Nanobody variants against a Yersiniaceae transcriptional regulator

The target is a transcriptional regulator from Yersiniaceae, possibly just one domain of it: MNTGNTISNRAKSRRIELGLTQAEVAELAGITQQSYQQLEAGKTKKPRNLLEISSALKCTAQWLMYGKAKLSA

The starting nanobody, numbered sequentially along its chain like the target: QVQLVESGGGLVQAGGSLRLSCTASGYSGTFDLMAWYRQAPGKERELVAAISDGGRTVYADSVKGRFTISRDNTKNTVSLQMDSLKPEDTAVYYCNAWAWRGGGLSTEDFWGQGTQVTVSS

Backbone model:
Amino acid sequence: MNTGNTISNRAKSRRIELGLTQAEVAELAGITQQSYQQLEAGKTKKPRNLLEISSALKCTAQWLMYGKAKLSA
Amino acid sequence: QVQLVESGGGLVQAGGSLRLSCTASGYSGTFDLMAWYRQAPGKERELVAAISDGGRTVYADSVKGRFTISRDNTKNTVSLQMDSLKPEDTAVYYCNAWAWRGGGLSTEDFWGQGTQVTVSS
Repeated sequence: MNTGNTISNRAKSRRIELGLTQAEVAELAGITQQSYQQLEAGKTKKPRNLLEISSALKCTAQWLMYGKAKLSA
Repeated sequence: QVQLVESGGGLVQAGGSLRLSCTASGYSGTFDLMAWYRQAPGKERELVAAISDGGRTVYADSVKGRFTISRDNTKNTVSLQMDSLKPEDTAVYYCNAWAWRGGGLSTEDFWGQGTQVTVSS
């Protein structure tokens, strides 16, 4: 599966890049670890806490949802 | 220009305490996430603790119950109270601050220079 094409793959890749566990991302985002785990497993297409999840993953909500990464300045 | 300046590091005996502080200057907004990371010689940098602008916190398992992160948004300051220190906590500790920019269209990630914490047995 192409890792850049889904919210699940982008979230997982970014979390690993930051060295965070699923539990840590969930705690920062104010959701359960199970809810976050479902996002990474491809079972959640429109997470309710999108802004909080993207903040925990240090990325824009646009990039997380749609994959258009901002190029570095 | 945004600058993050850490203070409070030093040498302490095992079982002792230190309080790290980090103040951001040159930033007019509130950071969305502030954190402390650490890096010991020969190891990768790891998260120690993080705190959101809403006050949600996370801690690495190795420091839970011993370390407390806090922030003062009026001064753009983040602090780390480190109690019951162990030699394994010896590392350079880095302050980190992250924020949305441009109405959420971009982000900024700022890092301090690091402060040494050495815990002797």

All structures and binding outcomes here are computed predictions, not measurements.

The first variant swaps the nanobody's alanine 50 to asparagine, valine 58 to arginine and serine 106 to leucine. In CDR2, Ala50 rests on target Leu28 and Val58 on target Glu24, Glu27 and Leu28, while Ser106 in CDR3 grazes target Thr60. The result is a predicted loss, with no reliable pose. Larger polar side chains may fit poorly around target Leu28, though no swap is isolated.

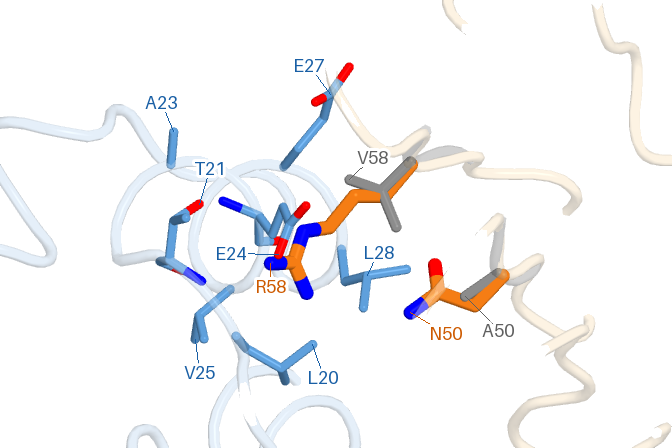
Valine 58 to arginine and alanine 50 to asparagine, laid onto the earlier pose near target Glu24, Glu27 and Leu28, with old side chains gray, new ones orange and target residues blue. In every panel, a dashed line is a polar contact in that particular model; the text goes by what most predictions agree on, which may be fewer bonds.

Tryptophan 100 to leucine changes a CDR3 residue that spreads across target Ser54, Ser55, Cys59, Thr60 and Ala61. This variant is predicted to bind more tightly and becomes the reference. Leu100 packs only against target Thr60, so contact area does not explain the gain. Perhaps the smaller side chain lets the loop settle more comfortably.

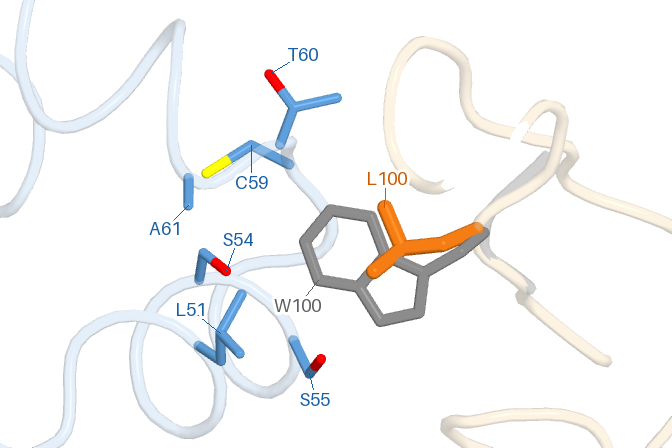
Tryptophan 100 to leucine, with target Leu51, Ser54, Ser55, Cys59, Thr60 and Ala61.

Next come asparagine 96 to aspartate, leucine 100 to isoleucine and aspartate 109 to asparagine, all in CDR3. Asn96 hydrogen-bonds to target Lys58, Asp109 forms a salt bridge with it, and Leu100 lies on target Thr60. The calculation disfavors the combination. Asp96 takes over the salt bridge, but Asn109 only brushes the lysine and Ile100 only brushes target Cys59. Either moving the charge or losing the leucine's packing could be responsible.

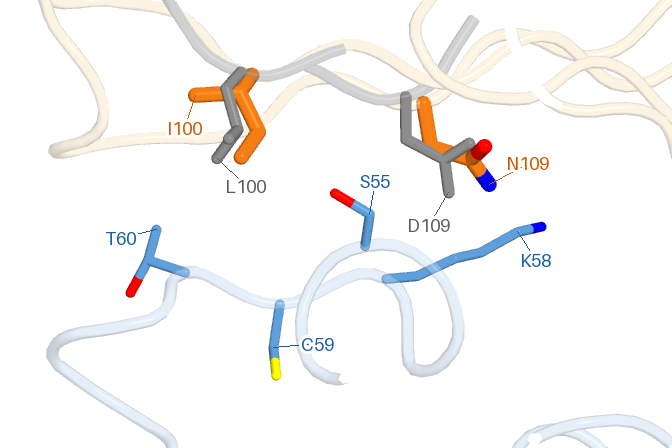
Leucine 100 to isoleucine and aspartate 109 to asparagine, with target Ser55, Lys58, Cys59 and Thr60.

Another variant combines arginine 56 to asparagine, leucine 105 to tyrosine and aspartate 109 to leucine. Arg56 in CDR2 lies along target Glu27, Leu28 and Gly30, Leu105 in CDR3 skims target Thr60 and Gln62, and Asp109 pairs with target Lys58. A large predicted loss follows, and no dependable pose emerges. Leucine cannot balance the lysine's charge, which is a plausible cause, although the other swaps may contribute.

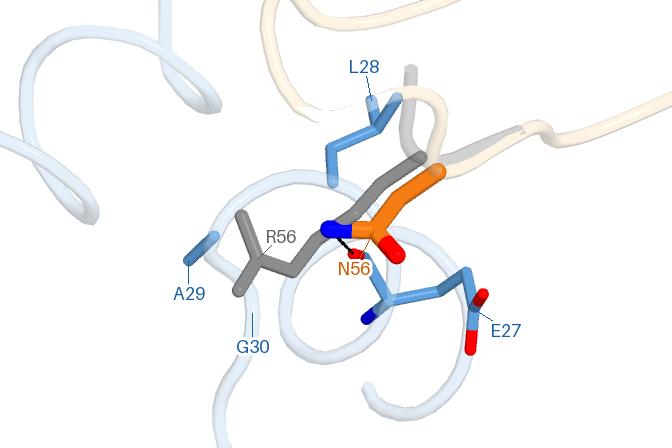
Arginine 56 to asparagine, with target Glu27, Leu28, Ala29 and Gly30.

Valine 58 to glycine removes the side chain that sits against target Glu24, Glu27 and Leu28. The nanobody is predicted to bind more weakly. Gly58 hardly reaches the helix, and Leu33 in CDR1 also comes off target Leu28. A new salt bridge from nanobody Lys64 to target Glu27 does not compensate, suggesting that nonpolar packing matters more here than an extra charge pair.

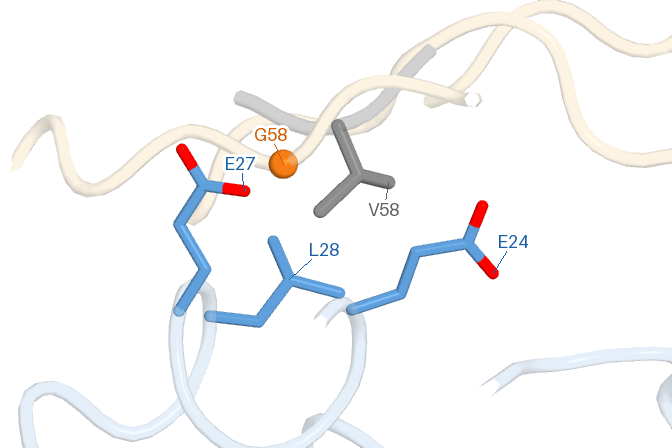
Valine 58 to glycine, with target Glu24, Glu27 and Leu28.

Serine 52 to asparagine, arginine 56 to threonine and leucine 100 to phenylalanine are tried together. Ser52 in CDR2 just reaches target Leu28, Arg56 covers target Glu27, Leu28 and Gly30, and Leu100 meets target Thr60. The variant is disfavored by the calculation. Asn52 hydrogen-bonds to the backbone of target Leu28, but Thr56 retains only target Glu27, and Phe100 shifts to target Ser55. Shorter reach at 56 or renewed bulk at 100 may outweigh the new bond.

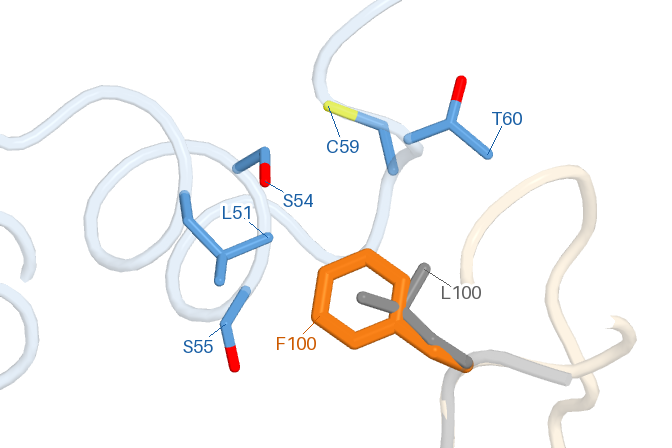
Leucine 100 to phenylalanine, with target Leu51, Ser54, Ser55, Cys59 and Thr60.

The next swaps are leucine 33 to asparagine, arginine 56 to threonine and tryptophan 98 to glutamate. Leu33 spans target Leu28 and Lys58, Arg56 lies beside that same leucine, and Trp98 in CDR3 covers target Ser55, Lys58 and Cys59. Predicted binding is much weaker, and the complex cannot be placed with confidence. Although glutamate could in principle pair with the lysine, making both 33 and 98 polar probably strips away the hydrophobic center of the interface.

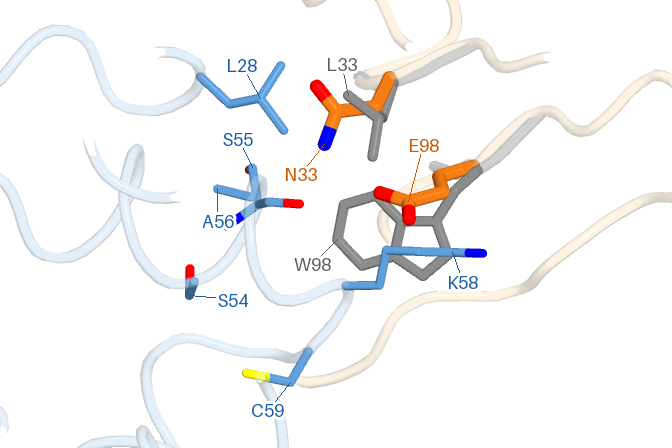
Tryptophan 98 to glutamate and leucine 33 to asparagine, laid onto the earlier pose near target Leu28, Ser55, Lys58 and Cys59.

Serine 52 to threonine comes with tryptophan 98 to phenylalanine and alanine 99 to valine. Ser52 has only a glancing contact with target Leu28, Trp98 lies over target Ser55, Lys58 and Cys59, and Ala99 has no consistent partner. The calculation favors this set, and all three swaps enter the reference. Thr52 now packs against target Leu28, while Ala50 recedes from it. Phe98 keeps target Ser55 and Lys58, and Val99 still makes no lasting contact. Threonine's added methyl and the smaller ring may both improve the fit, but the credit cannot be divided.

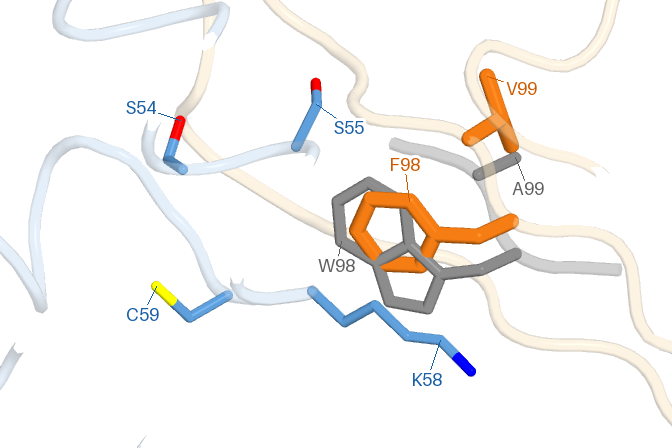
Tryptophan 98 to phenylalanine and alanine 99 to valine, with target Ser54, Ser55, Lys58 and Cys59.

Threonine 107 to alanine trims a CDR3 side chain that presses on target Cys59 and Thr60. It gives a predicted gain and is carried forward. Ala107 itself only grazes target Thr60, but Phe98 now reaches target Cys59, and the backbone of Gly104 hydrogen-bonds to that of target Gln62. The smaller residue seems to let the rest of the loop lie closer to the target.

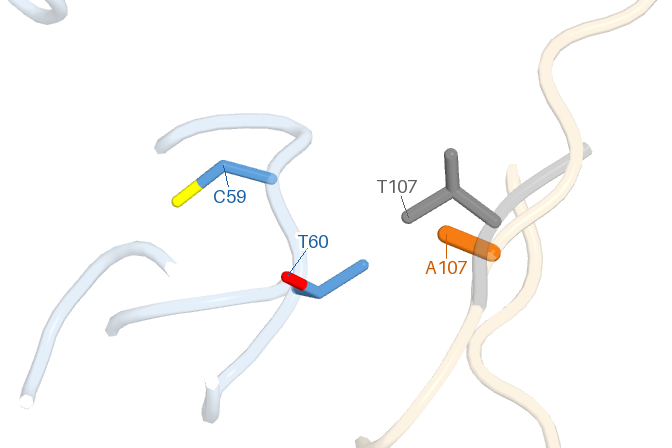
Threonine 107 to alanine, with target Cys59 and Thr60.

Alanine 50 to serine adds a hydroxyl where the nanobody now only brushes target Leu28. Predicted binding is essentially unchanged, and the reference stays. Ser50 makes the same light contact, though Leu33 slips off that leucine. A small polar group appears to be tolerated here without adding anything.

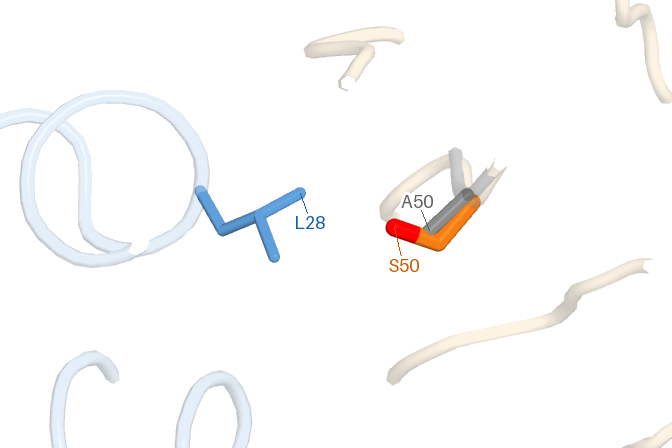
Alanine 50 to serine, with target Leu28.

The following variant has threonine 57 to asparagine, phenylalanine 98 to leucine and glycine 103 to leucine. Thr57 in CDR2 skims target Glu27, Gly103 in CDR3 skims target Leu51, and Phe98 covers target Ser55, Lys58 and Cys59. It is strongly disfavored by the calculation. Leu98 holds only target Ser55, and Leu33 loses both target Leu28 and Lys58. Asn57 and Leu103 remain marginal, and Arg56 picks up target Leu28. The ring at 98 may be needed to support the central packing, though replacing a loop glycine could also hurt.

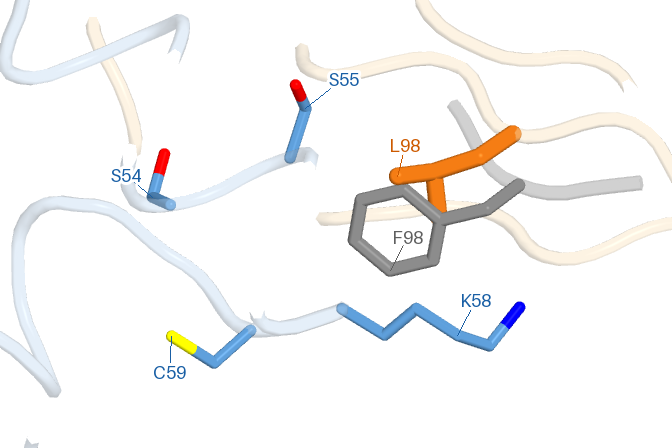
Phenylalanine 98 to leucine, with target Ser54, Ser55, Lys58 and Cys59.

Valine 58 to threonine, phenylalanine 98 to tyrosine and alanine 107 to valine each make a modest chemical change. Val58 sits on target Glu24, Glu27 and Leu28, Phe98 on target Ser55, Lys58 and Cys59, and Ala107 near target Thr60. Together they bring a large predicted loss. Thr58 keeps its packing and adds a hydrogen bond to target Glu27, and framework Leu47 gains target Leu20 and Glu24. However, Tyr98 retains only target Lys58, Val107 packs on target Cys59, and CDR3 gives up both the contact of Leu100 with target Leu51 and the backbone bonds of Gly104 to target Ala61 and Gln62. Extra bulk at 98 or 107 probably displaces the loop.

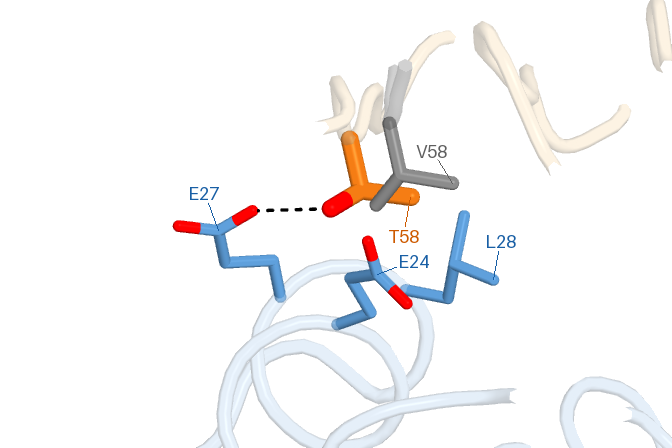
Valine 58 to threonine, with target Glu24, Glu27 and Leu28.

Tyrosine 59 to aspartate alters a CDR2 residue in faint contact with target Glu24. The calculation shows no real preference, so the tyrosine is kept. Asp59 is just as peripheral, presumably too loosely engaged for repulsion between the acids to matter.

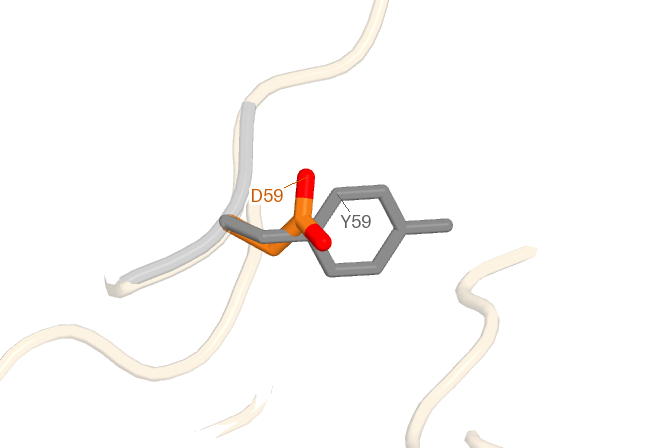
Tyrosine 59 to aspartate, with no target residue close enough to be drawn.

Aspartate 32 to asparagine in CDR1 is combined with arginine 101 to isoleucine and serine 106 to glutamate in CDR3. Asp32 grazes target Ser55, Ser106 grazes target Thr60, and Arg101 has no regular partner. The variant is predicted to bind about as well as the reference and is not adopted. Its new side chains are equally uninvolved, which suggests that these positions mostly face solvent.

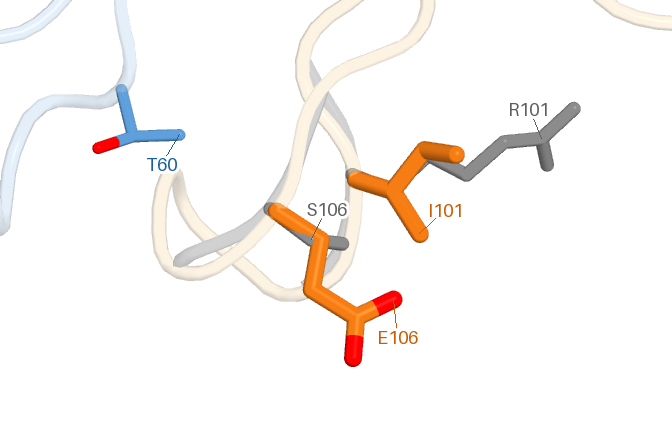
Serine 106 to glutamate and arginine 101 to isoleucine, with target Thr60.

Glycine 104 to lysine puts a long side chain on the residue whose backbone bonds to target Ala61 and Gln62. This single swap is predicted to bind far more weakly. The backbone bonds disappear, Lys104 merely brushes target Leu51, Thr60 and Gln62, and Leu100 moves from target Leu51 to Thr60. Glycine probably allows a close approach or a backbone conformation that lysine cannot match.

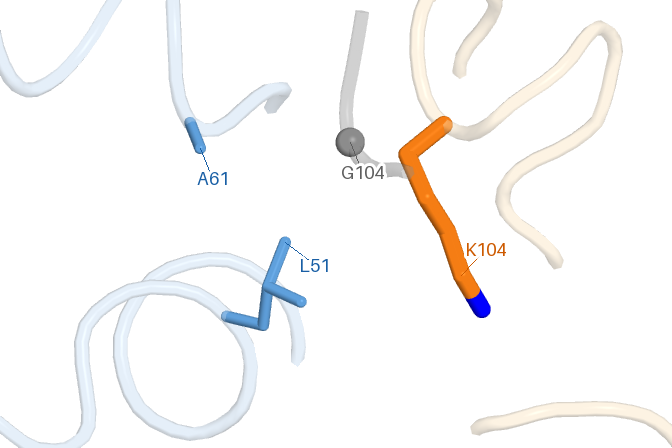
Glycine 104 to lysine, with target Leu51 and Ala61.

Phenylalanine 98 to tryptophan, leucine 100 to phenylalanine and serine 106 to glutamate enlarge three CDR3 side chains. Phe98 lies on target Ser55, Lys58 and Cys59, Leu100 on target Leu51, and Ser106 near target Thr60. The predicted loss is large. Phe100 extends to target Ser54 and Ser55, but Trp98 loses target Ser55, Leu33 leaves target Leu28, and the backbone bonds of Gly104 are gone. Glu106 stays peripheral and was tolerated earlier, so crowding by the larger rings is the likelier cause.

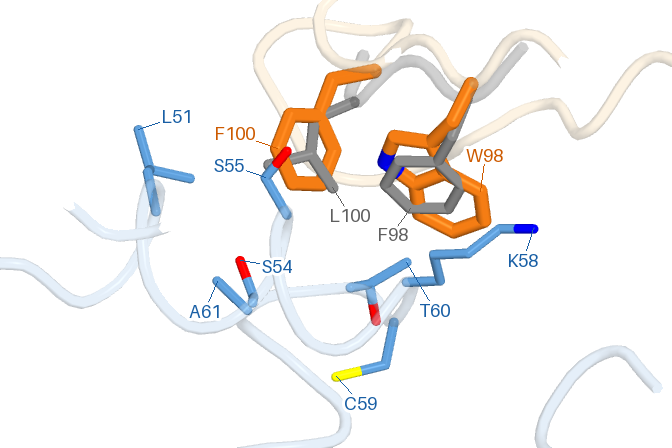
Leucine 100 to phenylalanine and phenylalanine 98 to tryptophan, with target Leu51, Ser54, Ser55, Lys58 and Cys59.

The best design overall carries serine 52 to threonine, tryptophan 98 to phenylalanine, alanine 99 to valine, tryptophan 100 to leucine and threonine 107 to alanine. It has a confidently modelled interface and is predicted to bind far more tightly than the starting nanobody.

Its sequence is: QVQLVESGGGLVQAGGSLRLSCTASGYSGTFDLMAWYRQAPGKERELVAAITDGGRTVYADSVKGRFTISRDNTKNTVSLQMDSLKPEDTAVYYCNAFVLRGGGLSAEDFWGQGTQVTVSS

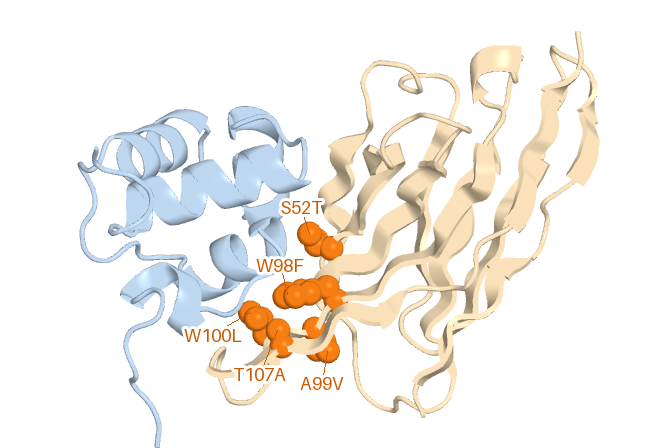
The whole final complex, with the target pale blue, the nanobody pale orange and side chains that differ from the start as orange spheres.

Against this target, the predictions favor compact packing around its Leu28, supplied by the nanobody's Leu33, Thr52 and Val58, with Arg56 reaching target Gly30. Target Lys58 is best met by Asn96 and an acid at 109, with Leu33 and Phe98 alongside. Phenylalanine at 98 also covers target Ser55 and Cys59, and leucine at 100 suits target Leu51. Glycine at 104 and a small residue at 107 appear to let CDR3 pair its backbone with target Ala61 and Gln62, while Leu105 packs on that glutamine.

The predictions argue against removing the side chain at 58, putting a long one at 104 or keeping tryptophan at 100. Less certainly, because those swaps came in groups, they disfavor polar residues at 33 and 98, loss of the charge at 109, and extra bulk at 98 or 107. Positions 32, 59, 101 and 106 seem tolerant of change. Throughout, added side-chain contacts appear to be worth less than a closely seated CDR3 backbone.